The starting design was an antibody Fv modelled against an ArsR family transcriptional regulator from Burkholderiales, with loops from both chains resting on a lysine-rich stretch of helix and the loop leading into it. Nothing here was measured: the structures and binding effects are all computational predictions.

The target sequence: MDKVFEALASTPRRKILAYLSETELSAGDIATRFDMTKPSLSKHLKILETAGLVKAEKRGQFVFYSLQRDSLANTLTSFVQQVCPVSTKLRKESKAIASKRS

The starting design: VH: EVQLVESGGGLVKPGGSLRLSCAASGFTLGDYHMHWVRQTPEKRLEWVATISPSGKKIYFPDSVKGRFTISRDNAKNSLYLQMNSLRAEDTAVYYCAREGYDDDNEEWALMGVWGQGTTVTVSS VL: DIVMTQTPLSLSVTPGQPASISCKSSQRLVDSEGFTYLNWYLQKPGQSPQLLIYYVSNRFSGVPDRFSGSGSGTDFTLKISRVEAEDVGVYYCMQHRVHPITFGGGTKVEIK

A model of the two together, with the target as the first chain:
Amino acid sequence: MDKVFEALASTPRRKILAYLSETELSAGDIATRFDMTKPSLSKHLKILETAGLVKAEKRGQFVFYSLQRDSLANTLTSFVQQVCPVSTKLRKESKAIASKRS
Amino acid sequence: EVQLVESGGGLVKPGGSLRLSCAASGFTLGDYHMHWVRQTPEKRLEWVATISPSGKKIYFPDSVKGRFTISRDNAKNSLYLQMNSLRAEDTAVYYCAREGYDDDNEEWALMGVWGQGTTVTVSS
Amino acid sequence: DIVMTQTPLSLSVTPGQPASISCKSSQRLVDSEGFTYLNWYLQKPGQSPQLLIYYVSNRFSGVPDRFSGSGSGTDFTLKISRVEAEDVGVYYCMQHRVHPITFGGGTKVEIK
Repeated sequence: MDKVFEALASTPRRKILAYLSETELSAGDIATRFDMTKPSLSKHLKILETAGLVKAEKRGQFVFYSLQRDSLANTLTSFVQQVCPVSTKLRKESKAIASKRS
Repeated sequence: EVQLVESGGGLVKPGGSLRLSCAASGFTLGDYHMHWVRQTPEKRLEWVATISPSGKKIYFPDSVKGRFTISRDNAKNSLYLQMNSLRAEDTAVYYCAREGYDDDNEEWALMGVWGQGTTVTVSS
Repeated sequence: DIVMTQTPLSLSVTPGQPASISCKSSQRLVDSEGFTYLNWYLQKPGQSPQLLIYYVSNRFSGVPDRFSGSGSGTDFTLKISRVEAEDVGVYYCMQHRVHPITFGGGTKVEIK
């Protein structure tokens, strides 16, 4: 629980969670969207993964990230995102990407 | 194979200008932060510039700010450094550098891939 | 600006013996999330710099395990457990916690 709150206390990490809200994304896709260095993104993704908020799946040369949906941590994350105006745009973008893939 | 090749170095007089290029192959330049680092004749390493993938985040140390411009052409897979108002202390070997991926630790590191360098000499 | 101070300026080492290089920063290199932004680079004669160690202690891919990094706060060390002829060159520490990114002055390692 303390790790979940620490993970959510970061604006970059809340943006990443919102961007993953409707579809999985590669680390490269996330880095590009936020104009973020690969090391900085890797740091944030590890913090999110350790807190149980995301999971990683290696597919060939790419690593894909998705939300951990079935936990209390995910429930708290969803609530925070619903009341946080910064995540609304990123959730819409995530949904648009998901629609193109389906 | 990932490769960076710098070009455009040469001899230039103080106050002059020079444009360096860095050609990338084996990867998509547009996915990465790119850097310029120079090495003086005394073998000191100095960071010179950073540009984000979008080109919207650009950083310089005070020593070159206002004199140097960094740009990228992602369609040509190339990075550029425009150097104006050159001074003797700008004499160096100029490297471009990319983020490096560590297969063993599955981690990224800053400036893990370097080019071969191009030499700039600023002299009367 | 964060000043990076390396000692010694040069080392002459008998092959097979250990070597140790110190790097001190003028400010702490750890952030609020516990990440410490200290890298080590080697420049062999006639070559470009190459990454050896990142985040204080992570060996980059392909770097032999005789290289190890340690340290915290403002004090960092690179160790070579048994120096080989191919380890000759200049070693640099680098911080990237804050801009400007800064390098140490270098430590030249030679075989005697």

Binder residues carry H: or L: for the heavy or light chain and are numbered sequentially along each; target residues have no prefix. In CDR-H2, H:S52, H:S54 and H:K57 hydrogen-bonded to D35. H:H33 lay against M36 and T37, while H:Y32, H:E99 and H:W108 gathered around K38 and P39. CDR-L1 surrounded K43, with L:E33 also reaching R13.

The first mutant, H:S54H/H:W108Y/L:F35W, was predicted to bind far more poorly than its parent, meaning the best design so far. The original residues had bonded to D35, covered K38 and P39, and leaned on K43 and I47, respectively. The mutant could not be placed reliably, so no single replacement can be blamed, though both aromatic swaps changed ring size.

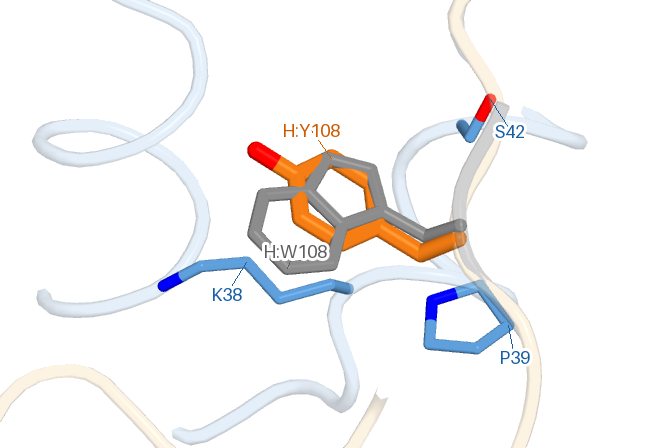
H:W108Y overlaid on the parent's pose near K38, P39 and S42, with the old side chain gray, the new one orange and target residues blue. These views use one predicted model apiece and draw its polar contacts as dashes; a bond that most other predictions lack is treated as absent in the text.

The computed effect of H:S54F/L:D31R/L:E33D/L:F35L was strongly unfavorable. No dependable pose emerged, but L:D31 had formed a salt bridge with K43, and an arginine there would plausibly repel that lysine.

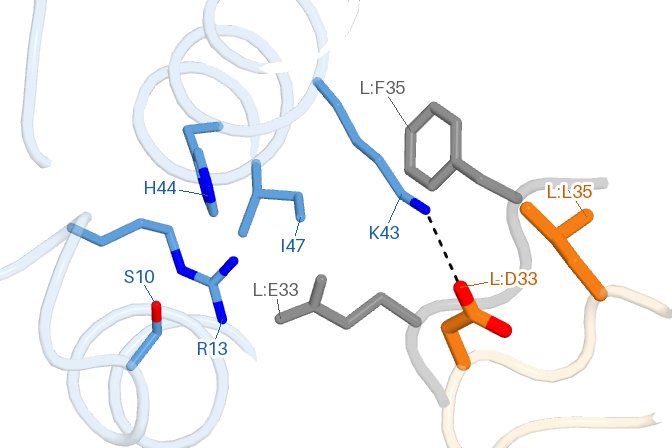
L:E33D and L:F35L beside R13, K43 and I47.

Under H:S54R/H:E106W/L:E33W/L:F35T, predicted affinity fell steeply. Tryptophans displaced glutamates that had paired with K58, R13 and K43. Removing acids and adding arginine probably suited this basic surface badly, although the new contacts could not be resolved.

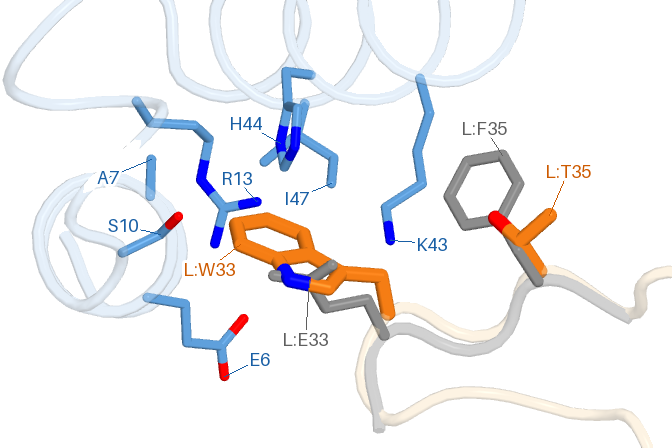
L:E33W and L:F35T overlaid on the parent's pose near R13, K43 and I47.

Against the parent, H:Y32R/H:S54A/H:W108G/L:Y37S lost heavily on predicted binding. Glycine removed the ring covering K38 and P39, alanine dropped a hydroxyl beside D35, and serine was probably too short to keep tyrosine's hydrogen bond to K43. The resulting pose was uncertain.

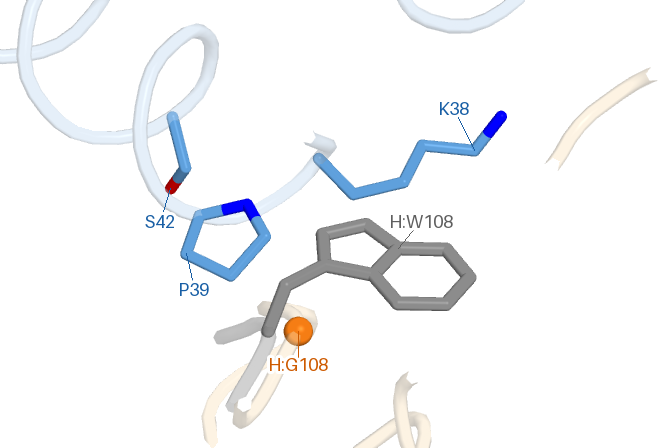
H:W108G overlaid on the parent's pose near K38, P39 and S42.

With H:S54T/H:K56S in CDR-H2, the target was modelled as less well engaged. Threonine kept the bonds to D35 and the new serine added its own, but H:K57 lost its bond to the D35 backbone. That loss may have mattered, though the contacts do not clearly explain the decline.

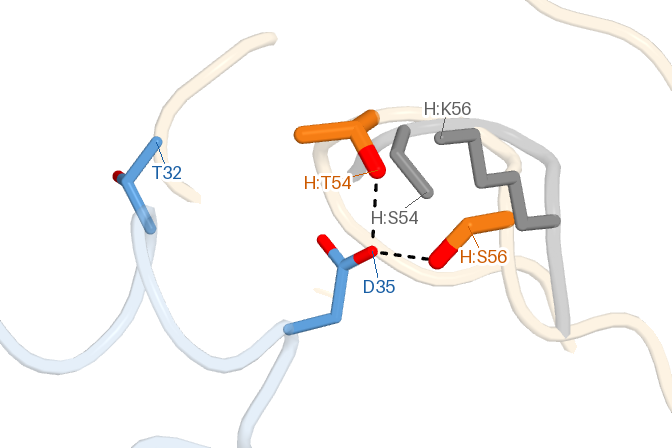
H:S54T and H:K56S beside T32 and D35.

Introducing H:H33W/L:E33S severely impaired predicted binding and left no trustworthy pose. It put a larger ring where histidine had met M36 and T37, and removed the charge that had paired with R13 and K43.

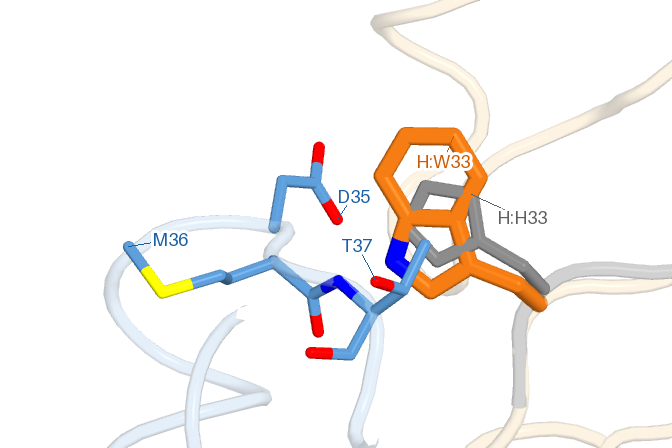
H:H33W beside D35, M36 and T37.

With H:H33S/L:E33D, binding was again expected to be far poorer, and the pose was unsettled. Aspartate preserved the light-chain charge at shorter reach, while serine gave up the ring against M36 and T37. Either could have been responsible.

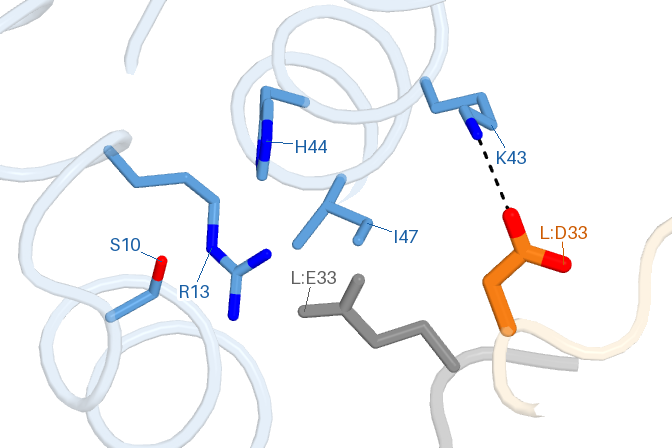
L:E33D beside R13, K43 and I47.

The predicted effect of H:P53I/H:S54T/H:E106G/L:V56E was favorable. Proline had only grazed D35, whereas isoleucine nestled against A31 and T32 and made a backbone hydrogen bond to D35, perhaps helped by the amide hydrogen that proline lacks. Threonine kept its bonds to D35 and added packing. Glycine surrendered the K58 salt bridge, and L:E56 made no lasting contact. Elsewhere, H:L110 and L:Y55 engaged P39, while H:Y32 eased off K38 and H:E107 released S42. Isoleucine is an appealing explanation, but it was not tested alone. All four replacements passed into the new parent.

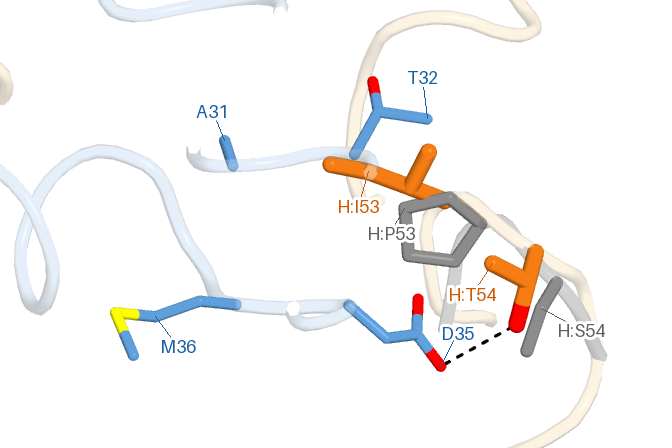
H:P53I and H:S54T beside A31, T32, D35 and M36.

Under H:D103N/H:L110F in CDR-H3, computed affinity hardly moved, and the parent was kept. Asparagine lost a marginal contact with K58, and phenylalanine only brushed P39, where leucine had sat snugly. H:Y32 returned to K38 as H:E99 loosened its hold on T37 and K38, possibly an even trade.

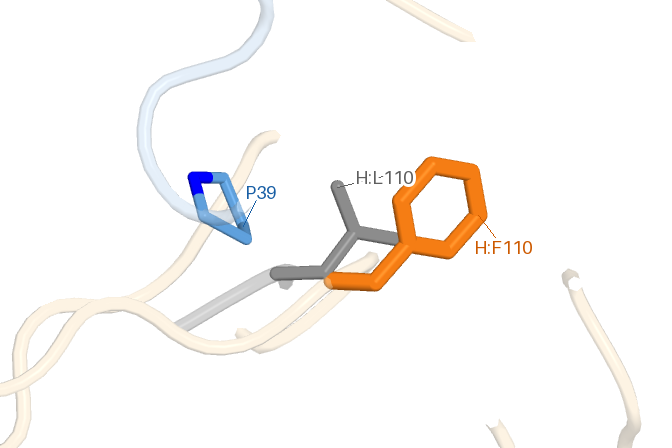
H:L110F beside P39.

H:Y32E/H:Y101M beat the parent on predicted binding and was carried forward. In CDR-H1, glutamate turned a faint contact with K38 into a salt bridge. In CDR-H3, methionine settled against Q61, where tyrosine had only skimmed V63. H:D103 gained a backbone hydrogen bond to K58 and L:F35 reached K46, and together these gains apparently outweighed H:E99 withdrawing from T37 and K38.

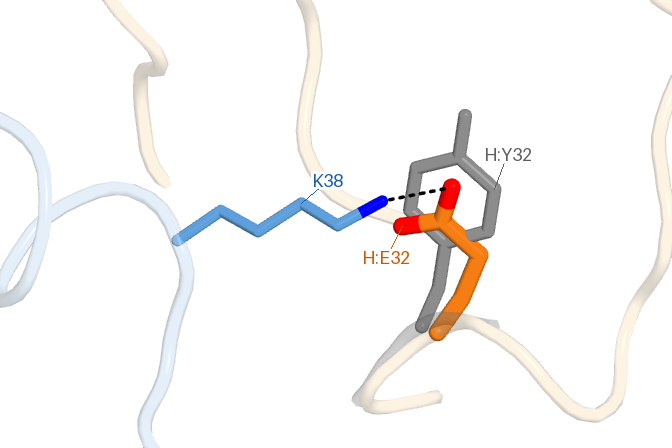
H:Y32E beside K38.

With H:E107T/H:A109I/L:F35E in place, modelled engagement was much worse. Threonine exchanged the K46 salt bridge for a hydrogen bond to S42, and isoleucine, like alanine, scarcely met P39. L:F35 had spanned K43, K46 and I47, but glutamate merely grazed K43. Lysines have long hydrocarbon stems, so this patch may prefer a ring despite its positive charge.

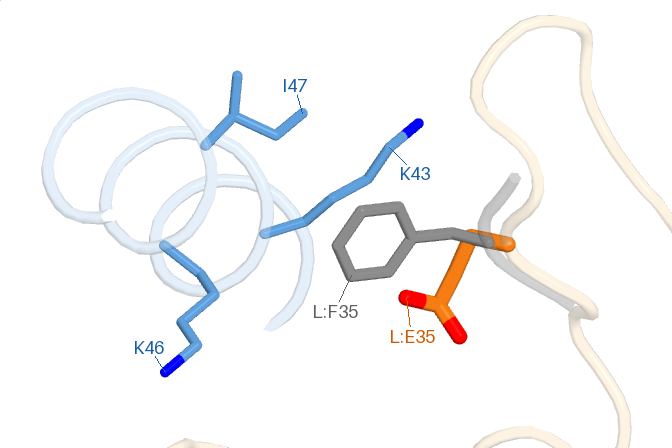
L:F35E beside K43, K46 and I47.

Introducing H:E32H/H:H33W/H:M101F/L:E33D greatly weakened predicted binding. Tryptophan added hydrogen bonds to the backbone of D35 and M36, but phenylalanine lost Q61, and histidine gave up the K38 salt bridge, which passed to H:E99. The shorter L:D33 held K43 but lost R13 and I47, and L:D31 no longer paired with K43.

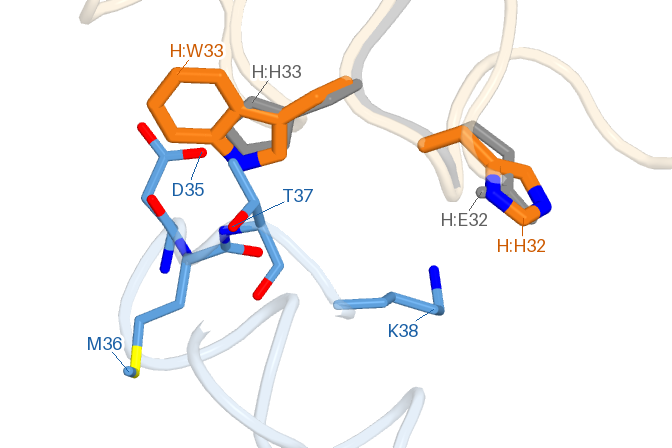
H:H33W and H:E32H beside D35, M36, T37 and K38.

The related H:E32Y/H:H33W/L:E33D was also expected to bind far more poorly. Tyrosine lay against K38 without a charge pair, tryptophan covered D35 through T37, and the same light-chain salt bridges disappeared. Since H:M101 was retained, a large drop did not require its loss.

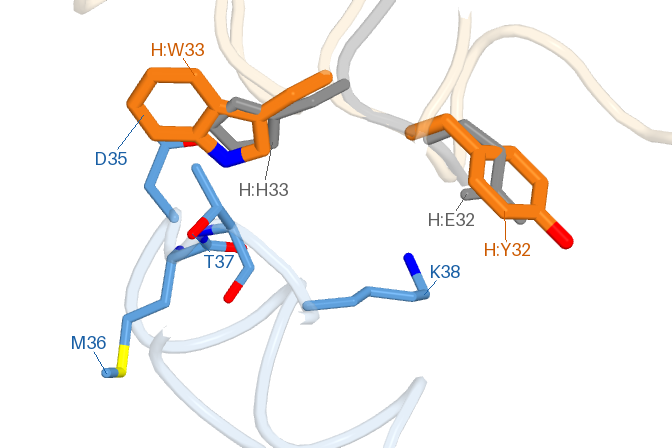
H:H33W and H:E32Y beside D35, M36, T37 and K38.

The computed effect of H:E32Y/H:D102N/H:L110E was favorable, and this mutant became the parent. The restored tyrosine rested on K38, while H:E99 took over the salt bridge and regained its bond to that lysine's backbone. Position H:102 made no stable contact before or after. H:E110 lay against P39 as leucine had, and its charge may have suited the basic surroundings.

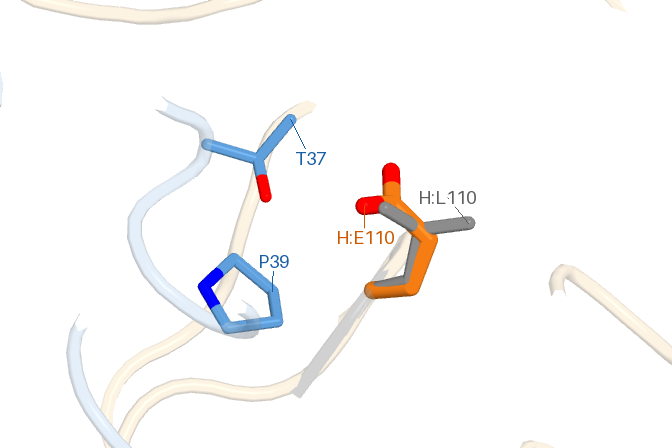
H:L110E beside T37 and P39.

Under H:H33Y/H:D103P/H:E110D/L:E33D, predicted affinity dropped sharply. Tyrosine gained a bond to the D35 backbone, but proline lost the backbone bond to K58. Both aspartates seemed to fall short: H:D110 hardly reached P39, and L:D33 again missed R13 and I47.

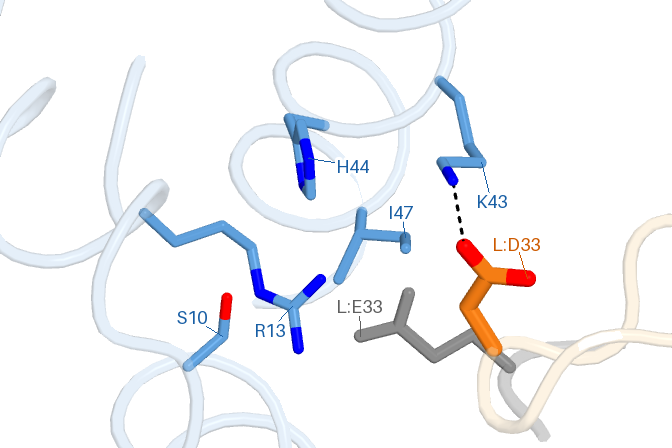
L:E33D beside R13, K43 and I47.

Against the parent, H:S52Y/H:I53T/H:W108L/L:Y37R was a predicted loss by a wide margin, with no reliable placement. The replaced residues had held D35, A31 and T32, and the helix from K38 to K43. Crowding at D35, thinner cover over P39 and repulsion between arginine and K43 are all possible causes.

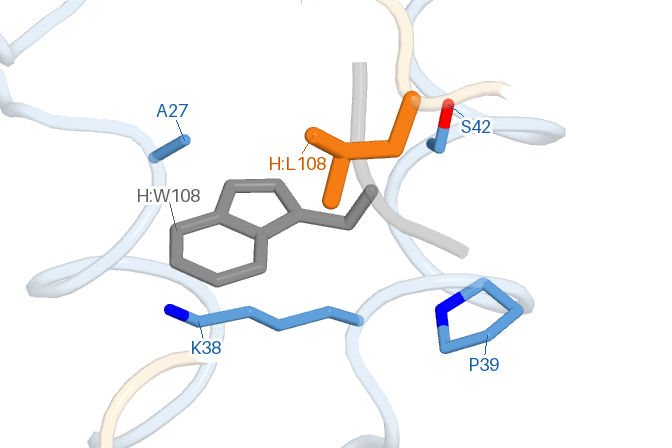
H:W108L beside A27, K38, P39 and S42.

With H:S52D/H:K56E/H:E110Y in place, the target was predicted to be engaged far worse. The pose was too uncertain to show how tyrosine met P39. However, H:S52 had bonded to D35 and H:K56 had sat near it, so acids at those positions would probably be repelled.

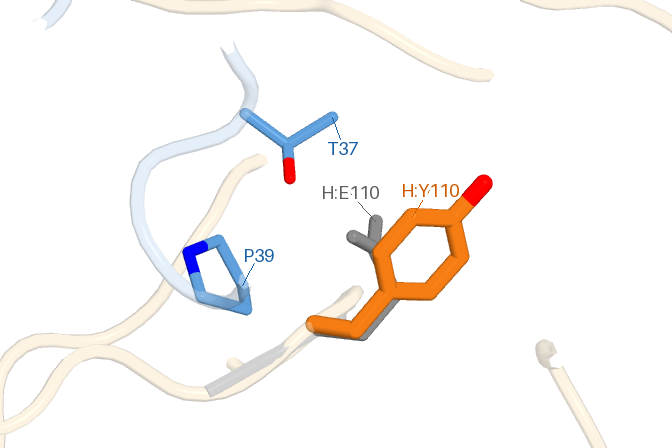
H:E110Y overlaid on the parent's pose near T37 and P39.

The best design overall came from the H:E32Y/H:D102N/H:L110E mutant. It differed from the start by H:P53I/H:S54T/H:Y101M/H:D102N/H:E106G/H:L110E/L:V56E and was predicted to bind far better, with a confidently modelled interface.

Its sequence: VH: EVQLVESGGGLVKPGGSLRLSCAASGFTLGDYHMHWVRQTPEKRLEWVATISITGKKIYFPDSVKGRFTISRDNAKNSLYLQMNSLRAEDTAVYYCAREGMNDDNGEWAEMGVWGQGTTVTVSS VL: DIVMTQTPLSLSVTPGQPASISCKSSQRLVDSEGFTYLNWYLQKPGQSPQLLIYYESNRFSGVPDRFSGSGSGTDFTLKISRVEAEDVGVYYCMQHRVHPITFGGGTKVEIK

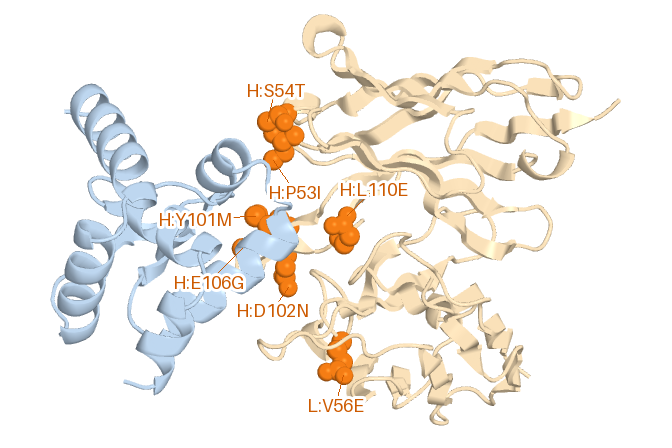
The whole final complex, with the target pale blue, the binder pale orange and side chains that differ from the start as orange spheres.

The predictions favored acids placed within reach of the target's basic residues: H:E99 at K38, H:E107 at K46, L:D31 at K43, and a full-length glutamate at L:33 spanning R13 and K43. They favored aromatics along the helix, with H:Y32 and H:W108 around K38 and P39, L:F35 over K43, K46 and I47, and L:Y37 and L:Y55 supplying hydrogen bonds. Around D35, they favored small hydroxyl side chains at H:52 and H:54, hydrophobic H:I53 against A31 and T32, and H:H33 against M36 and T37.

They argued against putting like charges beside D35 or K43, shrinking H:W108, replacing L:F35, and altering H:H33 or L:E33. Every replacement was tried alongside others, so these preferences remain inferences, but they suggest that a side chain's reach and shape matter here as well as its charge.